User: A methionine on a strand of my target, a DUF3575 domain-containing protein, lies under the first helix of a 90-residue minibinder.

Target: MTMVRTILLLVFACISMSSYSQSTGGGVYVFERAYDANGNETKDDGAHPQKIMVTVVSMFGCNASYLEYNHIVGMWPSAYSAMTFNHAGVNNGWHIFRLDLGMMGTNFLYVYRDYSRVRVAMSFYKGKFYQYRKFIEGEDINTIPTR

Starting binder: PSKEEIEEMLNREEGEYFFQLFALPARILKLESLIKILEKLDEAVGGNDPEIKQVIKEFKEEIAEIKEKKKEVSKLLAAVQKRKAEHAAQ

This is the structural model for those sequences.
């Protein structure tokens, strides 16, 4: 292993870990409420995951890592499957994180400043968005109601 | 299962395929960014480091694999969307 390869592995490890292990806030969030394109509460259509993991990382441009629980397999996927959103602004206490995927559209995460709530607005939700509350330490996540 | 329960199951399956289809391009963007960094590093150390070029090659191979996976998941998404349309017509 040459010095160059060692440096590359360290850089790759640092970049890879920024979306996986480095955190200034967040954690596991559980589904709370569905909203329609006009921002009104609406009936849950089942199109979203029941729980997500959101980690806010500020070291490299204040990004957020987003991971969905895989209900088909019944487990969290690898952290390398996480999507990284970039900080795009703040509005009324909500930190806005954006991921532009070209023709697949623009996707948003909204993280409230105290990390109590997350809203997820993927482009394929077509204007609808889903609000999640932070999982409370000591709760049985398997008994949390799903709306 | 009820008609409503089947609809919700199909919506969830569709959502899982959408997540994969969005997560795969997001990973490609990350890999492309790493390749650009490695290309600049290679240039800085003389422009022909075989270890840097090997890592770039491995990242490019992963991008190709992700593109093939994307095709597979796109077919699964189309199939579940067809099933949703058929279910809604019943």
């Amino acid at each position: 292993m040459t010095m160059v390869r060692t440096i590359l592995l360290l850089v790759f490890a640092c970049i890879s870990m920024s979306s996986y292990s480095q955190s200034t806030g967040g954690g596991v969030y559980v589904f709370e409420r569905a909203y329609d394109a006009n921002g009104n509460e609406t009936k849950d259509d089942g199109a979203h995951p029941q729980k997500i993991m959101v980690t806010v990382v500020s070291m490299f441009g204040c990004n957020a890592s987003y991971l969905e629980y895989n209900h088909i397999v019944g487990m969290w996927p690898s952290a390398y499957s996480a999507m990284t959103f970039n900080h795009a602004g703040v509005n009324n206490g909500w930190h806005i994180f954006r991921l532009d995927l070209g023709m697949m559209g623009t996707n948003f995460l909204y993280v409230y400043r105290d990390y109590s709530r997350v809203r997820v607005a993927m482009s394929f939700y077509k204007g609808k968005f889903y609000q999640y509350r932070k999982f409370i330490e000591g709760e049985d996540i398997n008994t949390i109601p799903t709306r | 299962p009820s008609k409503e329960e089947i609809e919700e199951m199909l919506n969830r399956e569709e959502g899982e395929y959408f997540f994969q289809l969005f997560a795969l391009p997001a990973r490609i963007l990350k890999l492309e960014s790493l390749i650009k960094i490695l290309e600049k590093l290679d240039e800085a150390v003389g422009g022909n480091d075989p270890e840097i070029k090997q890592v770039i090659k491995e990242f490019k191979e992963e991008i190709a694999e992700i593109k093939e996976k994307k095709k597979e998941v796109s077919k699964l998404l189309a199939a579940v969307q067809k099933r949703k349309a058929e279910h809604a017509a019943q």

How are the variants compared?

Reply: Each trial makes a change to the template, the best binder so far. All structures, and all gains, losses and ties in binding, are computed rather than measured.

User: Binder R12 rests on target H71. Would dropping R12Y from the panel mean missing a better binder?

Reply: No, drop it; predicted binding declines sharply. The variant has no reliable pose, so I can only infer that a rigid, neutral ring cannot replace arginine's reach or charge.

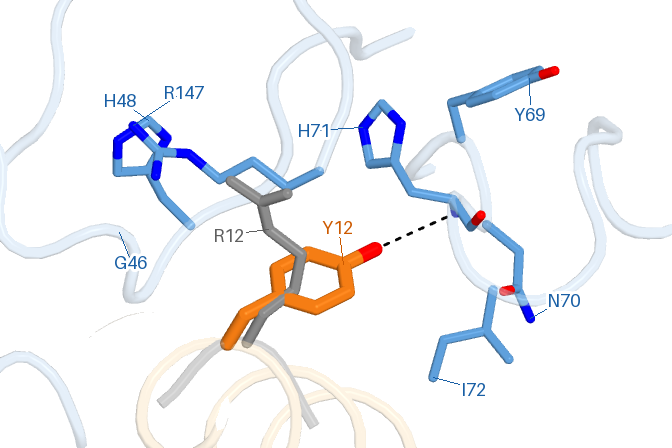
R12Y, old side chain gray and new orange, with target residues including G46, H48 and H71 in blue. These views use one predicted model apiece and draw its polar contacts as dashes; the discussion ignores those that don't recur across predictions.

User: Binder E8 grazes target D44, D45 and G46. True or false: E8K changes binding very little.

Reply: False; predicted binding improves, and E8K enters the template. K8 lies against target D45, and binder R12 gains a backbone hydrogen bond with target G46. Lysine probably suits this acidic loop better than glutamate. Meanwhile, binder A26 leaves target M83, and binder E16 sits near the like-charged target E68.

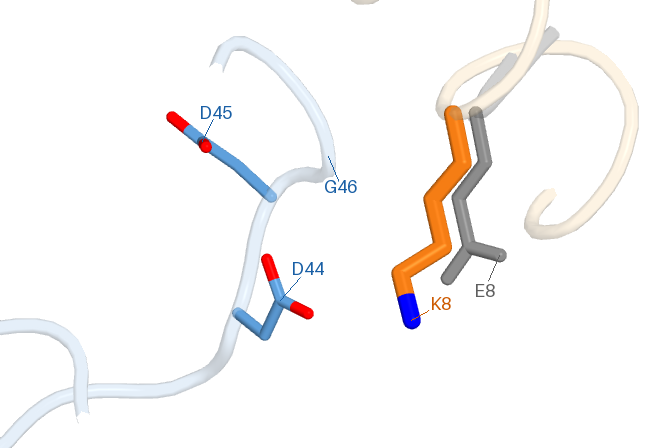
E8K beside target D44, D45 and G46.

User: Binder V55 only brushes target L8. Report the expected outcome of V55F.

Reply: Likely comparable to the template. The ring meets target L8 more fully, apparently to little benefit.

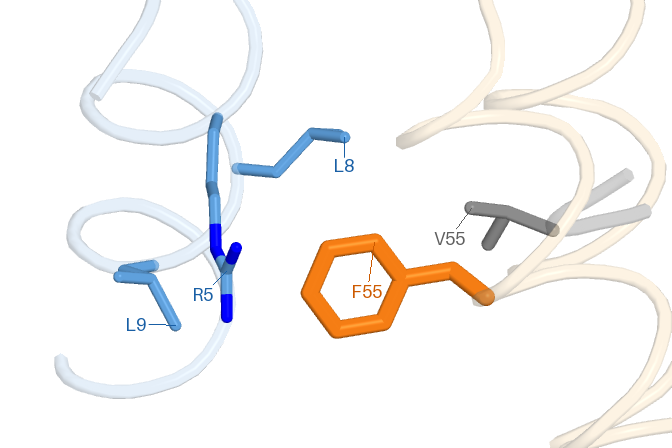
V55F with target R5, L8 and L9.

User: Binder I37 has no lasting target contact. If I introduce I37V, does binding go down?

Reply: No, it is predicted to hold steady. Valine also stays clear of the target, which may explain the tie.

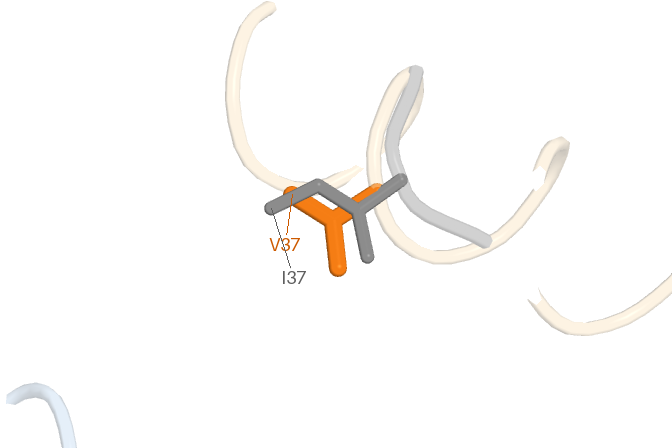
I37V, with the old binder overlaid on the new pose and no target residue close enough to draw.

User: Binder E16 hydrogen-bonds to target N70 and touches I72. Would skipping E16D cost me a better binder?

Reply: No, modelled binding is about the same. Aspartate keeps target I72, loses N70 and remains near E68, so any repulsion presumably persists.

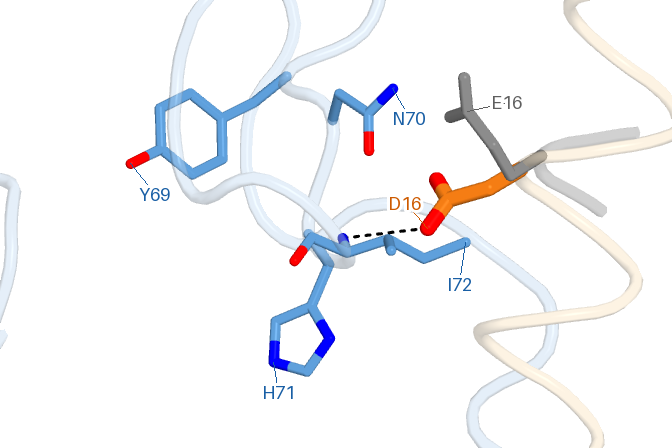
E16D beside target N70, H71 and I72.

User: Binder A23 sits against target M83. True or false: A23I makes little difference.

Reply: True, as predicted. Isoleucine still meets target M83. Elsewhere, new contacts with target Y80 and T2 may offset losses at G46, I72 and M122.

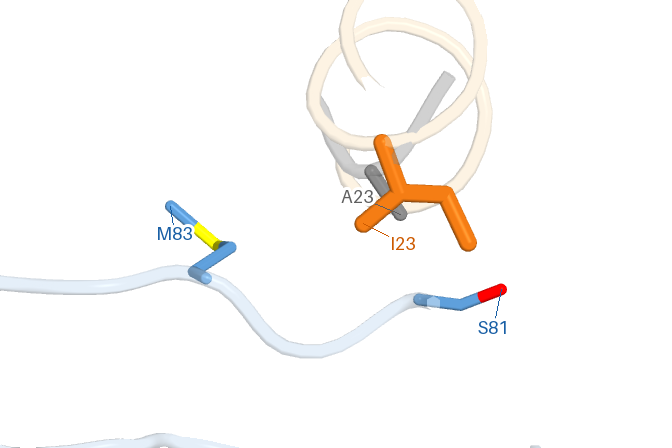
A23I with target S81 and M83.

User: Binder F22 nestles among target M83, L101, M104, N107, M122 and F124. What is expected of F22N?

Reply: Binding likely matches the template's. Asparagine gives up target M104 and M122 but hydrogen-bonds to N107, perhaps compensating for the lost nonpolar contact.

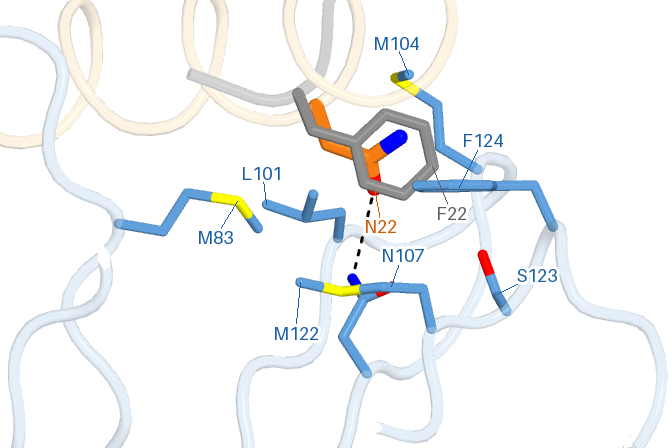
F22N among target M83, L101, N107 and F124.

User: Binder E51 touches target M1. Does E51L lower binding?

Reply: No, predicted binding holds. Leucine meets target R5 and L8 instead, seemingly an even trade. Binder E16 also no longer sits close to target E68.

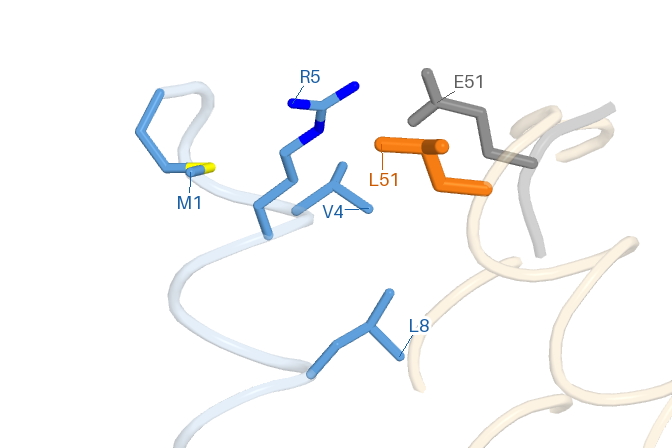
E51L with target M1, V4, R5 and L8.

User: Binder I52 contacts target V4. I'm tempted to drop I52Y. Would I miss an improvement?

Reply: No, it is expected to bind similarly. Tyrosine also rests on target V4, and its extra bulk seems to find no new partner.

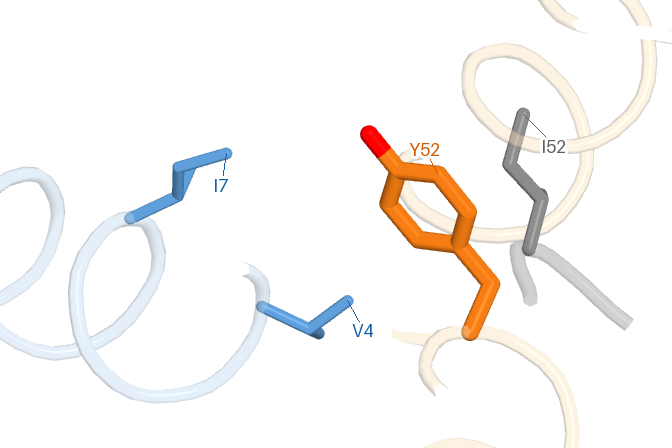
I52Y near target V4 and I7.

User: Binder E4 forms a salt bridge with target K43. True or false: E4Y hardly alters binding.

Reply: True, by computation. Tyrosine lies along target K43 and hydrogen-bonds to the backbone of D44, plausibly making up for the bridge.

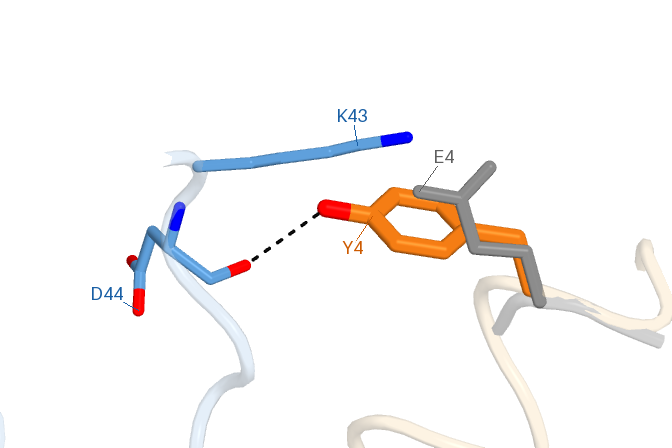
E4Y beside target K43 and D44.

User: Binder F18 leans on target F124. Give the expected outcome of F18L.

Reply: Likely on a par with the template. Leucine keeps that contact, suggesting that target F124 needs no aromatic partner here.

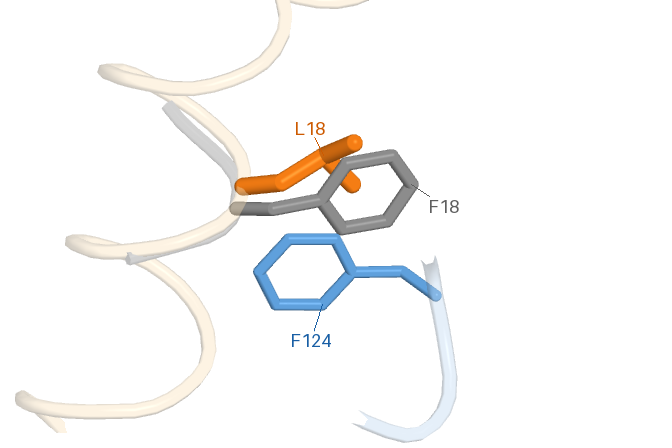
F18L with target F124.

User: Back to binder I52, on target V4. If I introduce I52L, does binding fall?

Reply: No, the prediction stays level. Leucine switches to target L8, apparently exchanging one nonpolar contact for a similar one.

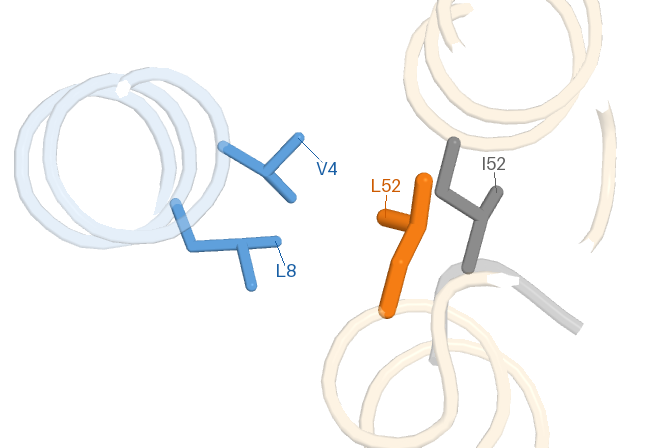
I52L near target V4 and L8.

User: Binder E16 still touches target N70 and I72, close to E68. Would omitting E16L mean missing a better binder?

Reply: Yes, keep it; it is predicted to bind better and joins E8K in the template. Leucine lies across target N70, H71 and I72, while binder I37 and V45 now reach target F12 and R5, respectively. Because aspartate only ties, removing the acid and covering the loop with a nonpolar side chain is the likely benefit. Charge relief alone may not suffice, since E51L separates the same acids without a gain.

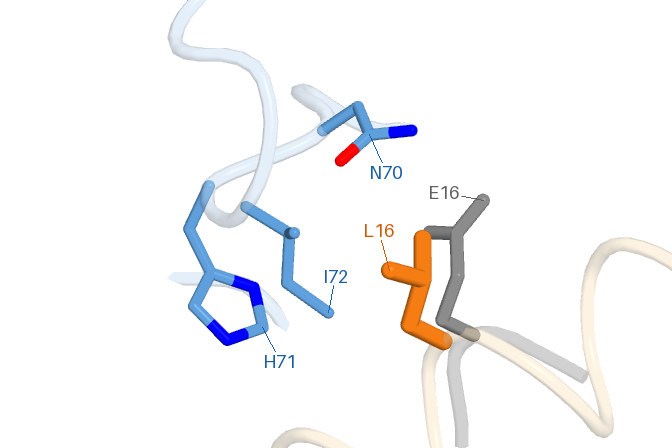
E16L beside target N70, H71 and I72.

User: Binder D49, in a loop, makes a salt bridge with target R5. True or false: D49N changes binding very little.

Reply: True, in the model. Asparagine loses hold of the target, and binder I37, L38 and V45 shed contacts too, while I52 gains target V4. The bridge appears dispensable.

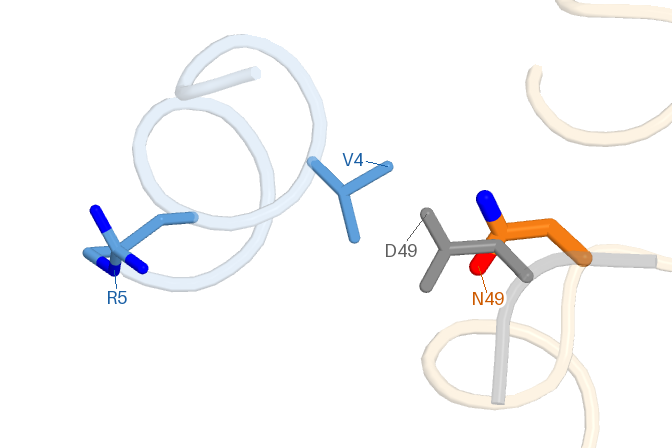
D49N near target V4 and R5.

User: Binder R27 rests against target Y80. Report the expectation for R27K.

Reply: Likely comparable. Lysine still meets target Y80, probably because it too is long and positively charged.

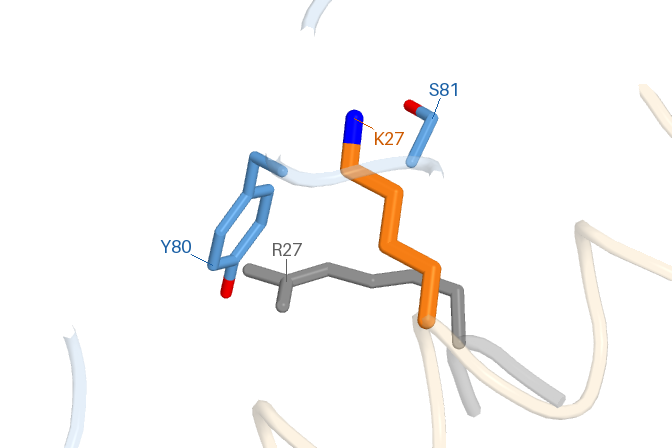
R27K with target Y80 and S81.

User: Binder F18 remains on target F124. So if I introduce F18K, does binding go down?

Reply: No, computed binding holds steady. Lysine touches target F124 as well, and binder R12 adds contact with target G46. Taken with F18L, this suggests a stretch of hydrocarbon is enough.

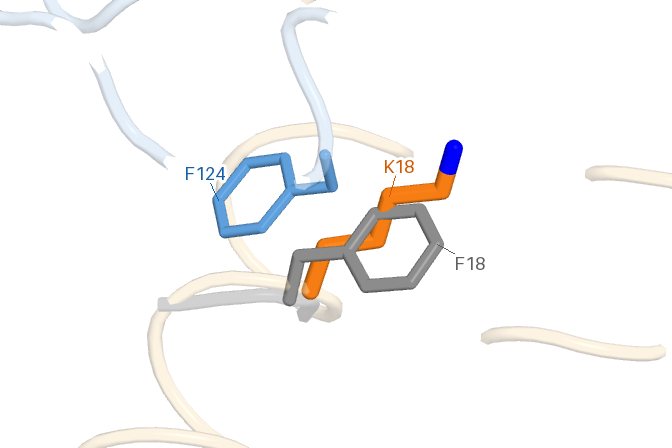
F18K beside target F124.

User: Binder I37 now contacts target F12. Would I lose a better binder by dropping I37F?

Reply: No, predicted binding is much the same. The ring meets target V11, while binder L34 and L38 leave target F12, and L34 gains target I15. Contacts along this target helix seem to rearrange at little cost.

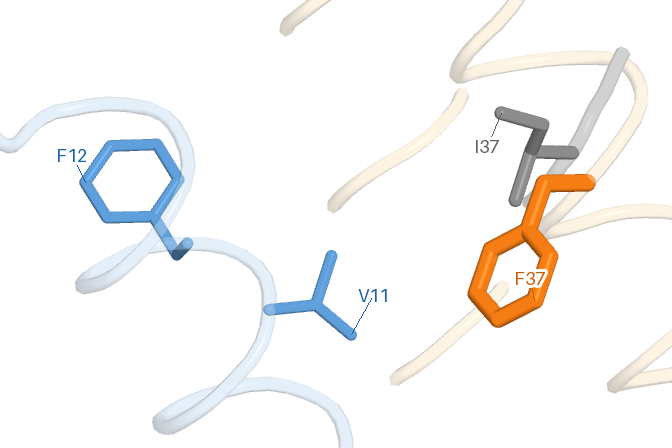
I37F near target V11 and F12.

User: Binder F19 lies on target Y66, L67, E68 and M83. True or false: F19L makes little difference.

Reply: False; predicted binding deteriorates severely. There is no trustworthy pose to read contacts from, but leucine may be too small and the wrong shape to cover these strands as the flat ring does.

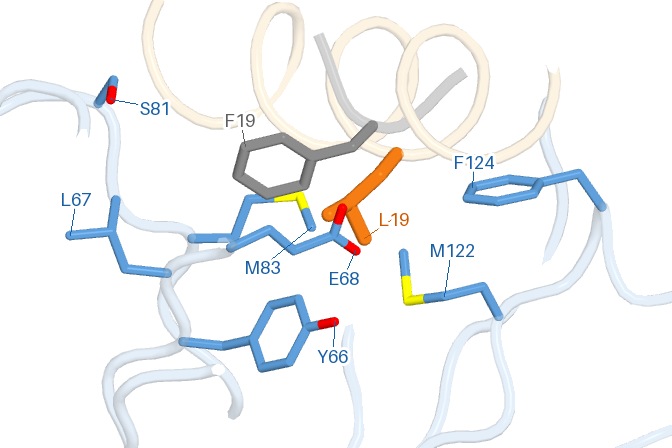
F19L overlaid on the earlier pose, with target Y66, L67, E68 and M83.

User: Binder P25 touches target M104. Report the expected outcome of P25Q.

Reply: Likely much improved, so it enters the template. Glutamine keeps target M104, binder L21 joins it there, and binder L29 reaches target L101. Proline lacks the backbone NH that a helix uses for hydrogen bonding, so replacing it plausibly lets the helix settle against the target.

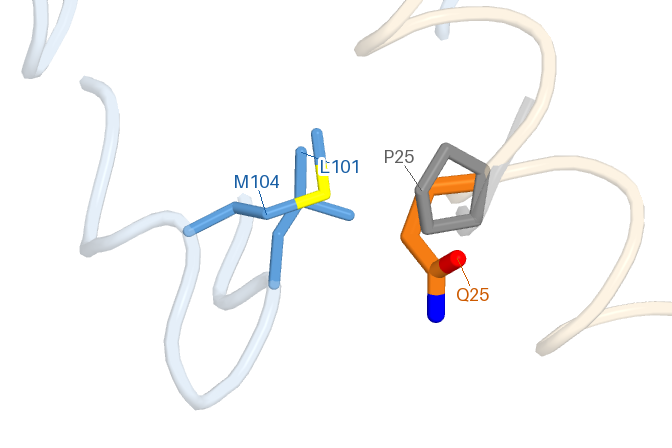
P25Q with target L101 and M104.

User: Which design ranks highest overall?

Reply: The one carrying E8K/E16L/P25Q, which is predicted to bind far better than the start and has a confidently modelled interface.

Its sequence: PSKEEIEKMLNREEGLYFFQLFALQARILKLESLIKILEKLDEAVGGNDPEIKQVIKEFKEEIAEIKEKKKEVSKLLAAVQKRKAEHAAQ

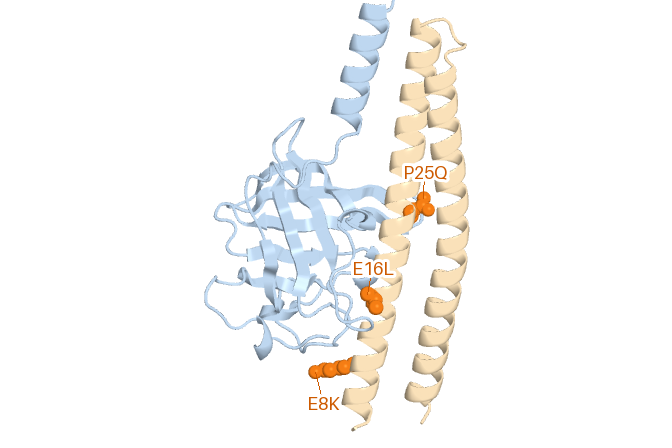
The final complex, target pale blue and binder pale orange, with side chains that differ from the start as orange spheres.

User: What does this target want from a binder?

Reply: The predictions favor an interface carried by the binder's first helix, with arginine at 12 and phenylalanine at 19. In the final model, binder R12 forms a salt bridge with target E68 and hydrogen-bonds to the target backbone at G46 and H48, while binder F19 covers the strands around target Y66 and M83. They also favor lysine at binder position 8, facing the acidic loop, leucine at 16, against target N70 to I72, and a helix-compatible residue such as glutamine at 25.

Binder positions 18, 22 and 23 look more forgiving, as do those facing the target's N-terminal helix, where added bulk brings no predicted gain. The choices to avoid, by these predictions, are glutamate at 8, either acid at 16, tyrosine at 12, leucine at 19 and proline at 25.